The starting design was a nanobody modelled against the helices of an Hpt domain-containing protein from Aquirhabdus.

Target sequence: MSISNNAQINELQSLLGKDGFQGFLSSYLNDSQSYMKTIQSAYEQNDNALGLTAVHSLKGEIANIGATELGTLCQKLEIEFKAGQLKNSDVIIQAIQDELQKVNSSLRELL

Starting nanobody: QVQLVESGGGLVQPGRSLRLSCAASGYDLDGQAIAWYRQAPGKQRELVASIYSLGGTNYADSVKGRFTISRDNGKNTVYLQMNSLKPEDTAVYYCNVISQKYWGQGTQVTVSS

The predicted pose of the binder on its target:
Amino acid sequence: MSISNNAQINELQSLLGKDGFQGFLSSYLNDSQSYMKTIQSAYEQNDNALGLTAVHSLKGEIANIGATELGTLCQKLEIEFKAGQLKNSDVIIQAIQDELQKVNSSLRELL
Amino acid sequence: QVQLVESGGGLVQPGRSLRLSCAASGYDLDGQAIAWYRQAPGKQRELVASIYSLGGTNYADSVKGRFTISRDNGKNTVYLQMNSLKPEDTAVYYCNVISQKYWGQGTQVTVSS
Repeated sequence: MSISNNAQINELQSLLGKDGFQGFLSSYLNDSQSYMKTIQSAYEQNDNALGLTAVHSLKGEIANIGATELGTLCQKLEIEFKAGQLKNSDVIIQAIQDELQKVNSSLRELL
Repeated sequence: QVQLVESGGGLVQPGRSLRLSCAASGYDLDGQAIAWYRQAPGKQRELVASIYSLGGTNYADSVKGRFTISRDNGKNTVYLQMNSLKPEDTAVYYCNVISQKYWGQGTQVTVSS
């Protein structure tokens, strides 16, 4: 089932109303992209503290929309930044980017 | 489930101000979108204000220019500053993480002479 039709998104639309949901969705699309860019920059610069903060915030955004598989990927990356041992971070970052693009493309259709 | 506790309500005269607090314990609000809602007697709960993870905000038309939502990540707390209060603002006020559907007890705001 696509993210645009999942129970979490439907519940948000009902709870927030049309204008509230549009405001939330617009902010989510911008903020999640900003966190993704920060994650990539933090990984490239070996800035584990920045990476941890950014992926933690992205995980919070993902929880709001109910994208549980993407949330699991974010949690895996969070663990690596916290430990400071980036064994699989490049693969996990690519998986997050790919899945985030798919999720966000579906959500843009609701604007 | 995230649990948030509202406080700061009270009985005030029209034109006065109140500041509501929404505090989380045991859960980090960073990255979360947070909203204030209110429910007056006999009415449906309505969205009052939202604050998003990077600071964007949204307000109901009835409160624009009078209410301000803000967050202090260091205190894990979201605030609703309510100025120029009117009797029509009388309600129980609730805060919630935008993705959550469970409600606490809220905090009562009563605006009356």

Numbering is sequential along each chain, not an antibody scheme. Structures and changes in binding here were all predicted, and none was measured.

The nanobody's CDR2 (Tyr52, Ser53, Leu54) lay along the target from Gly23 to Tyr35 and reached target Glu61. Its CDR3 met target Glu11, Leu12, Leu16, Phe24 and Asn64, while framework Tyr37, Leu47 and Trp103 covered target Leu15 and Leu16.

## Candidate 1: position 33

The CDR1 edit p.Ala33Arg gave a large predicted loss. Alanine had rested against target Phe24, and with arginine the binder could not be placed reliably. A long, charged side chain probably had no room on that hydrophobic surface.

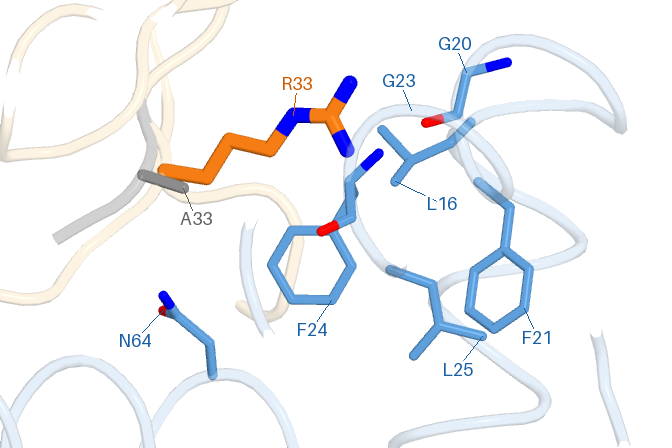
The p.Ala33Arg edit overlaid on the earlier pose near target Leu16, Phe24 and Asn64, with the old side chain gray, the new one orange and target residues blue. These views use one predicted model apiece and draw its polar contacts as dashes; the description keeps to bonds found in a majority of the models.

## Candidate 2: position 52

For p.Tyr52Trp in CDR2, the predicted effect was strongly negative. Tyrosine had lain across target Gly23, Phe24 and Ser27, hydrogen bonding to the Phe24 backbone. Tryptophan left the binding mode uncertain, perhaps because it is bulkier and lacks the hydroxyl.

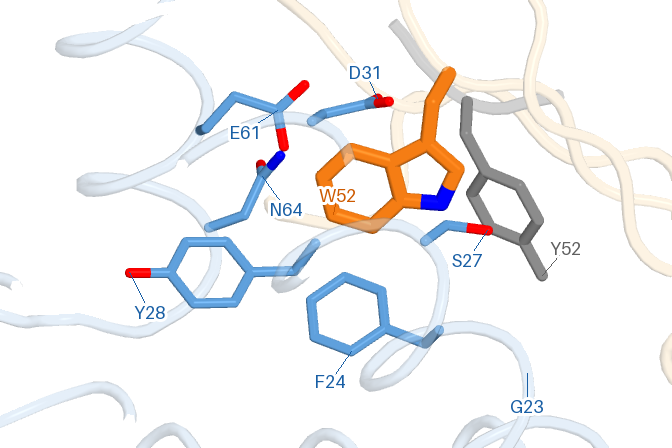
The p.Tyr52Trp edit with target Gly23, Phe24 and Ser27.

## Candidate 3: position 28

Predicted affinity increased greatly with p.Asp28Thr in CDR1, and this became the running best. Aspartate had hydrogen bonded to target His56, whereas threonine made no lasting contact. Elsewhere, binder Ser53 settled against target Glu61. Those changes hardly explain so large a gain, though shedding a charge near an acidic target surface may have helped.

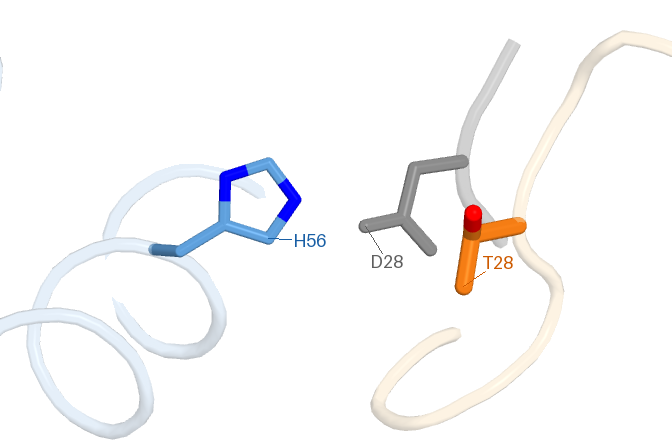
The p.Asp28Thr edit with target His56.

## Candidate 4: positions 58 and 100

Together, p.Asn58Phe + p.Gln100Ser left predicted affinity about level, and neither was kept. In CDR2, Phe58 covered target Asp19 and Gly20, which asparagine had only grazed. In CDR3, Ser100 gave up glutamine's faint contact with target Leu15. Binder Tyr37 also left target Leu16, and binder Asp61 approached the like-charged target Asp19, so gains and losses may have cancelled.

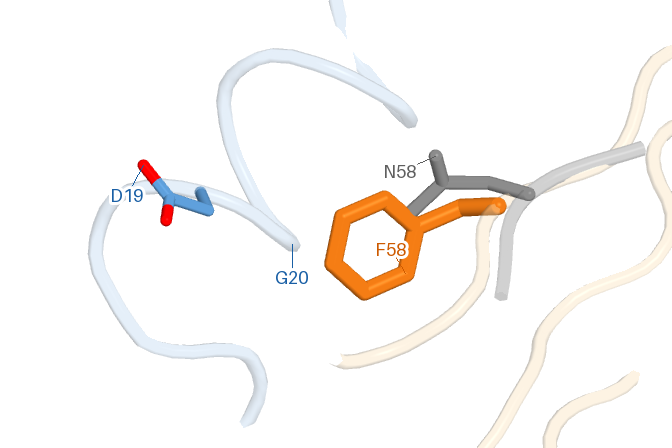
The p.Asn58Phe edit with target Asp19 and Gly20.

## Candidate 5: position 30

The predicted effect of p.Asp30Glu in CDR1 was neutral. Aspartate had no stable partner, and the longer glutamate only brushed target Ser57. Binder Ile98 gained contact with target Asn64, but the running best stood.

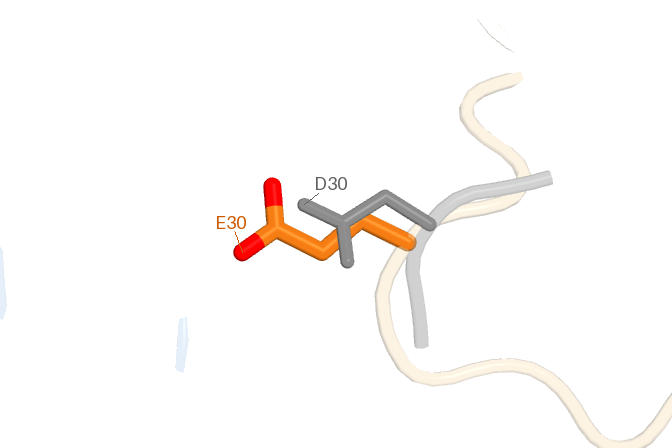
The p.Asp30Glu edit, with no target residue near enough to draw.

## Candidate 6: position 32

A predicted loss followed p.Gln32Leu in CDR1. Glutamine had skimmed target Gly60, and leucine found no regular partner. The cost may have been indirect, since binder Ser53 no longer sat snugly against target Glu61, and binder Asp61 moved near target Asp19.

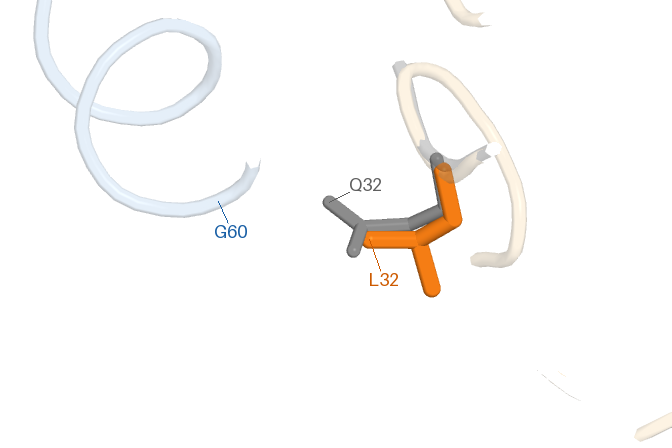
The p.Gln32Leu edit with target Gly60.

## Candidate 7: positions 28 and 100

With p.Thr28Asp + p.Gln100Lys, predicted affinity decreased sharply. Thr28 had been clear of the target and Gln100 only just reached target Leu15, yet no dependable complex emerged. Restoring Asp28 undid an earlier gain and probably contributed, while the lysine's share could not be separated.

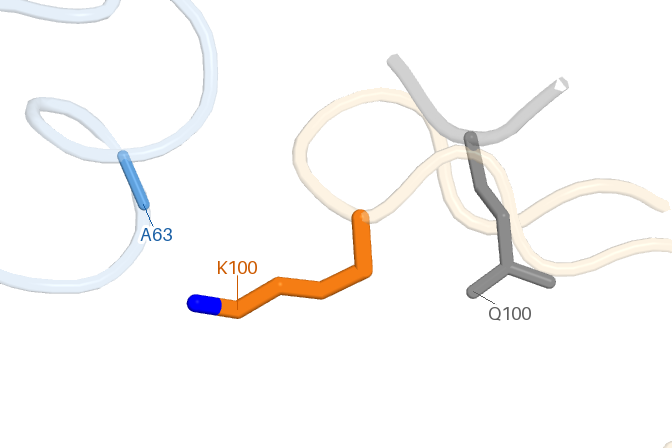
The p.Gln100Lys edit overlaid on the earlier pose, with target Ala63.

## Candidate 8: positions 52 and 53

The CDR2 pair p.Tyr52Phe + p.Ser53Gly produced a large predicted loss. Phe52 still met target Phe24 and Ser27 and reached Tyr28 and Glu61, but lost the bond to the Phe24 backbone. Gly53 bonded through its backbone to target Asp31 and Glu61, abandoning serine's bond to target Tyr35. Binder Tyr37 and Trp103 also lost leucine contacts. Removing both hydroxyls may have shifted the binder, though neither edit was isolated.

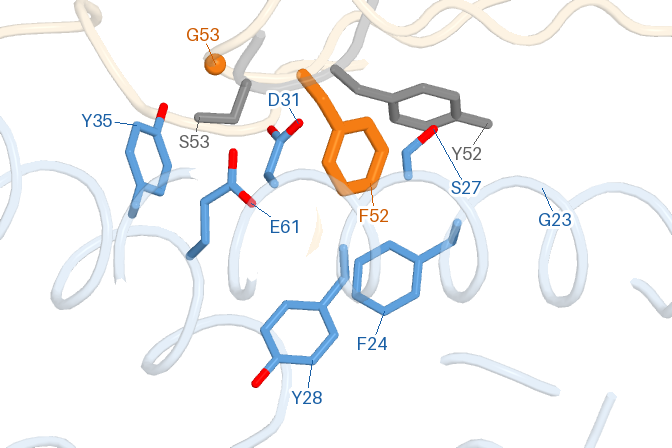
The p.Tyr52Phe + p.Ser53Gly edits with target Phe24, Ser27, Asp31, Tyr35 and Glu61.

## Candidate 9: position 100

On its own, p.Gln100Ser had a strongly negative predicted effect. The model no longer settled on a convincing placement, which glutamine's marginal contact with target Leu15 does not explain. Candidate 4 had carried the same serine without a net loss, suggesting that Phe58 compensated there.

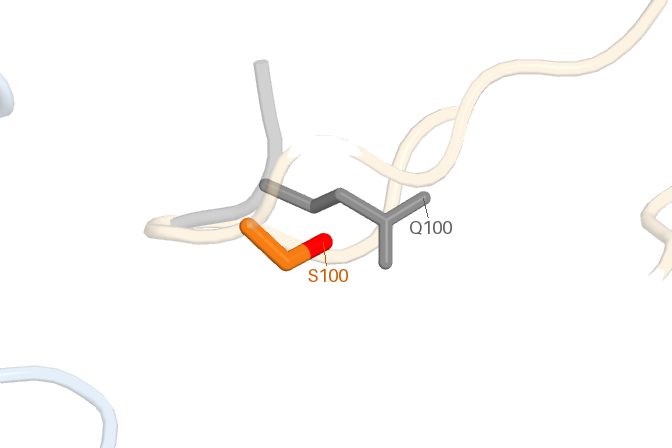
The p.Gln100Ser edit, with no target residue within drawing range.

## Candidate 10: positions 32 and 58

Combining p.Gln32Leu + p.Asn58Phe gave a predicted gain, and both entered the running best beside Thr28. Leu32 again lacked a partner, while Phe58 turned asparagine's glancing contact into close contact with target Asp19 and Gly20. The shifts at binder Ser53 and Asp61 matched candidate 6, where Leu32 alone was unfavorable, so the benefit likely came from Phe58. Glycine leaves a helix surface exposed, which can suit a flat ring.

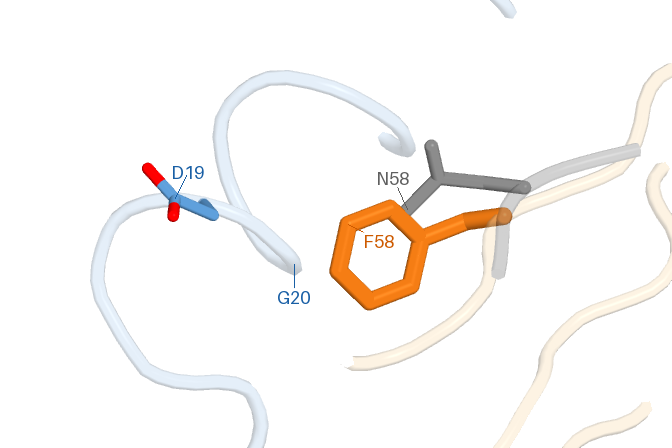
The p.Asn58Phe edit beside target Asp19 and Gly20.

## Candidate 11: positions 52 and 53

Predicted affinity dropped steeply with p.Tyr52Gln + p.Ser53Ile. The position of the binder became unclear once it lacked both the ring over target Phe24 and the serine that bonded to target Tyr35 and Glu61. Either removal could have been responsible.

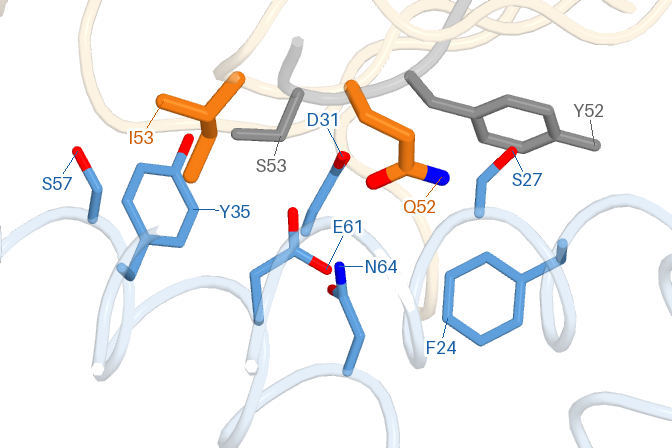
The p.Tyr52Gln + p.Ser53Ile edits with target Phe24, Ser27, Tyr35 and Glu61.

## Candidate 12: positions 98 and 101

The CDR3 edits p.Ile98Phe + p.Lys101Gln made little predicted difference and were not kept. Phe98 retained isoleucine's contacts with target Leu16, Phe24 and Asn64, adding Leu12 and a backbone hydrogen bond to Gln8. Gln101 gave up lysine's salt bridge to target Glu11, and binder Ser99 lost its bond to target Asn64. Extra hydrophobic contact may have offset the polar losses.

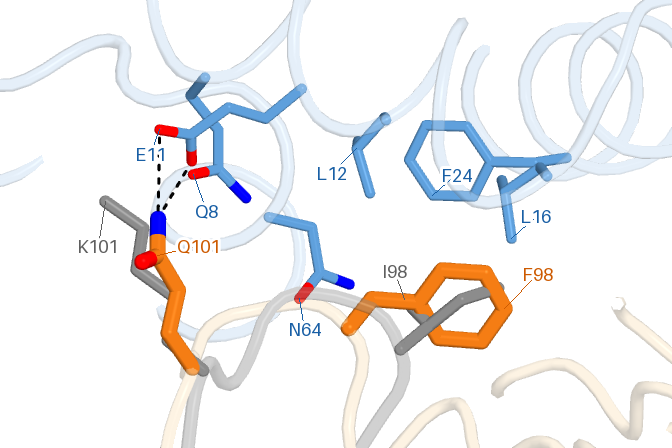
The p.Ile98Phe + p.Lys101Gln edits with target Gln8, Glu11, Leu12, Leu16, Phe24 and Asn64.

## Candidate 13: positions 53 and 58

For p.Ser53Thr + p.Phe58Tyr, the predicted effect was negative. Thr53 kept serine's bonds to target Tyr35 and Glu61 and added one to Asp31, but binder Leu54 lost its backbone bond to that aspartate. Tyr58 covered target Asp19 and Gly20 as phenylalanine had. Threonine's methyl may have nudged the loop, although the tyrosine could equally be at fault.

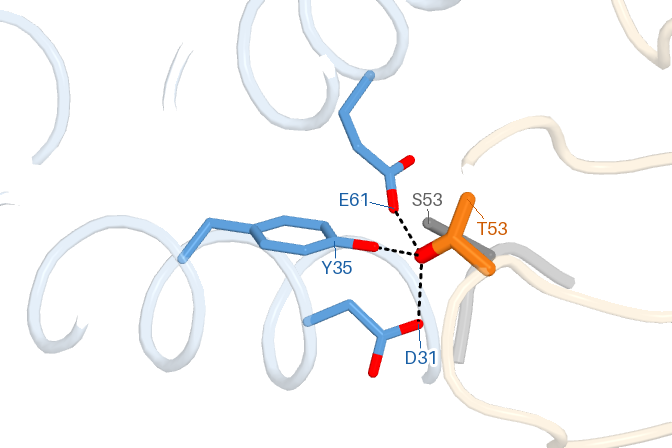
The p.Ser53Thr edit with target Asp31, Tyr35 and Glu61.

## Candidate 14: position 54

A large predicted loss came with p.Leu54Phe in CDR2. Leucine had nestled against target Asp31 and Tyr35, its backbone bonding to Asp31. Phenylalanine yielded no trustworthy arrangement, possibly because a rigid ring did not fit there.

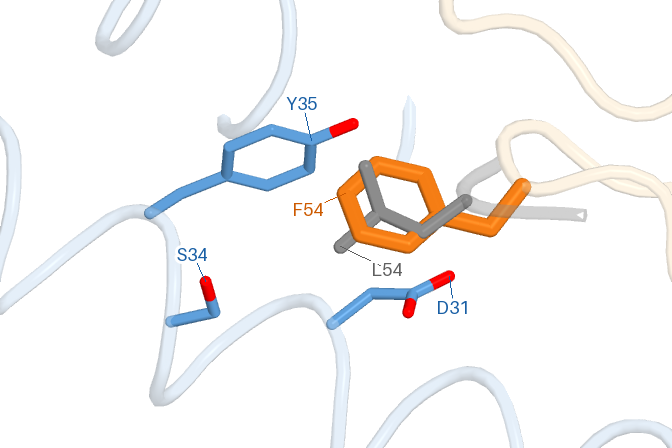
The p.Leu54Phe edit with target Asp31, Ser34 and Tyr35.

## Candidate 15: position 54

Predicted affinity was essentially unchanged by p.Leu54Met, so leucine stayed. Methionine preserved the contacts with target Asp31 and Tyr35, including the backbone bond, and also reached Ser34. Its flexibility probably let it adapt where phenylalanine could not.

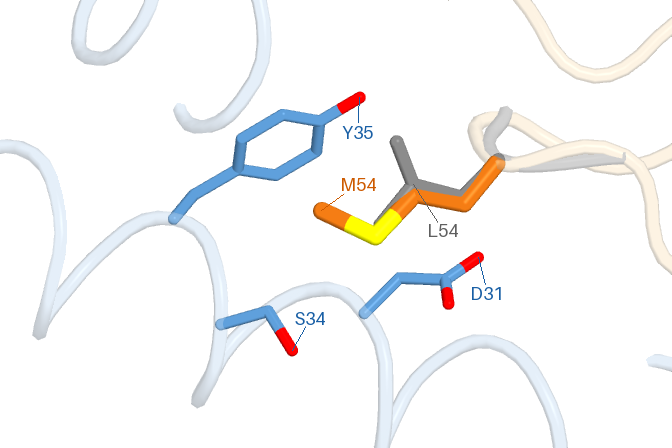
The p.Leu54Met edit with target Asp31, Ser34 and Tyr35.

## Candidate 16: positions 53 and 54

With p.Ser53Asp + p.Leu54Ile, the predicted loss was large. Asp53 still bonded to target Tyr35 but put a negative charge beside target Glu61, formerly serine's partner. Ile54 stayed against target Asp31 and Tyr35 without the backbone bond. CDR1 gained contacts with target His56, Glu61 and Asn64, while binder Ser99 lost its bond to Asn64. Charge repulsion is a plausible cause, but isoleucine may have contributed.

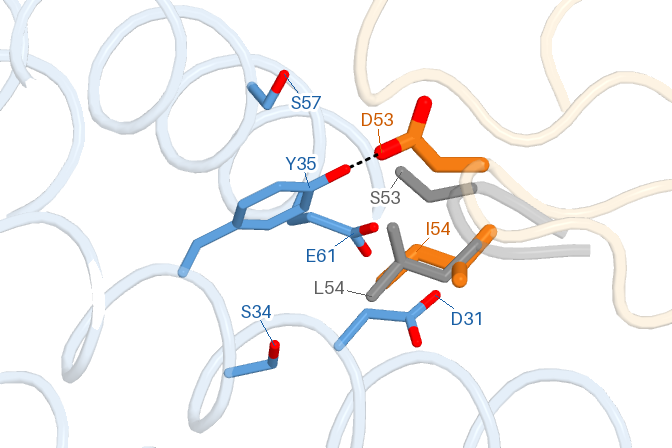
The p.Ser53Asp + p.Leu54Ile edits with target Asp31, Tyr35 and Glu61.

## The final design and what the target wants

The best design overall was candidate 10, carrying p.Asp28Thr + p.Gln32Leu + p.Asn58Phe. It had a confidently modelled interface and a large predicted gain over the start.

Final nanobody: QVQLVESGGGLVQPGRSLRLSCAASGYTLDGLAIAWYRQAPGKQRELVASIYSLGGTFYADSVKGRFTISRDNGKNTVYLQMNSLKPEDTAVYYCNVISQKYWGQGTQVTVSS

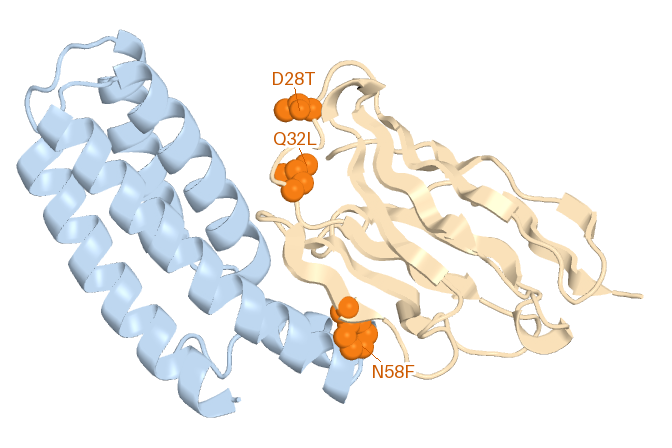
The final complex, with the target pale blue, the binder pale orange and side chains that differ from the start as orange spheres.

The predictions favored a closely fitted CDR2: tyrosine at 52 over target Phe24, a small serine at 53 bonding to target Tyr35 and Glu61, leucine or methionine at 54, and phenylalanine at 58 over target Asp19 and Gly20. In CDR1, they preferred threonine to aspartate at 28.

Hydrophobic side chains at binder positions 37, 47, 98 and 103 covered target Leu15, Leu16 and Phe24, with Ser99 bonding to target Asn64 and Lys101 pairing with target Glu11. These were less thoroughly probed, and the framework was never edited.

The predictions argued against arginine at 33, tryptophan at 52 and phenylalanine at 54, and less directly against an acidic side chain at 53. They also disfavored Leu32 or Ser100 without Phe58, so even positions with little target contact deserve care.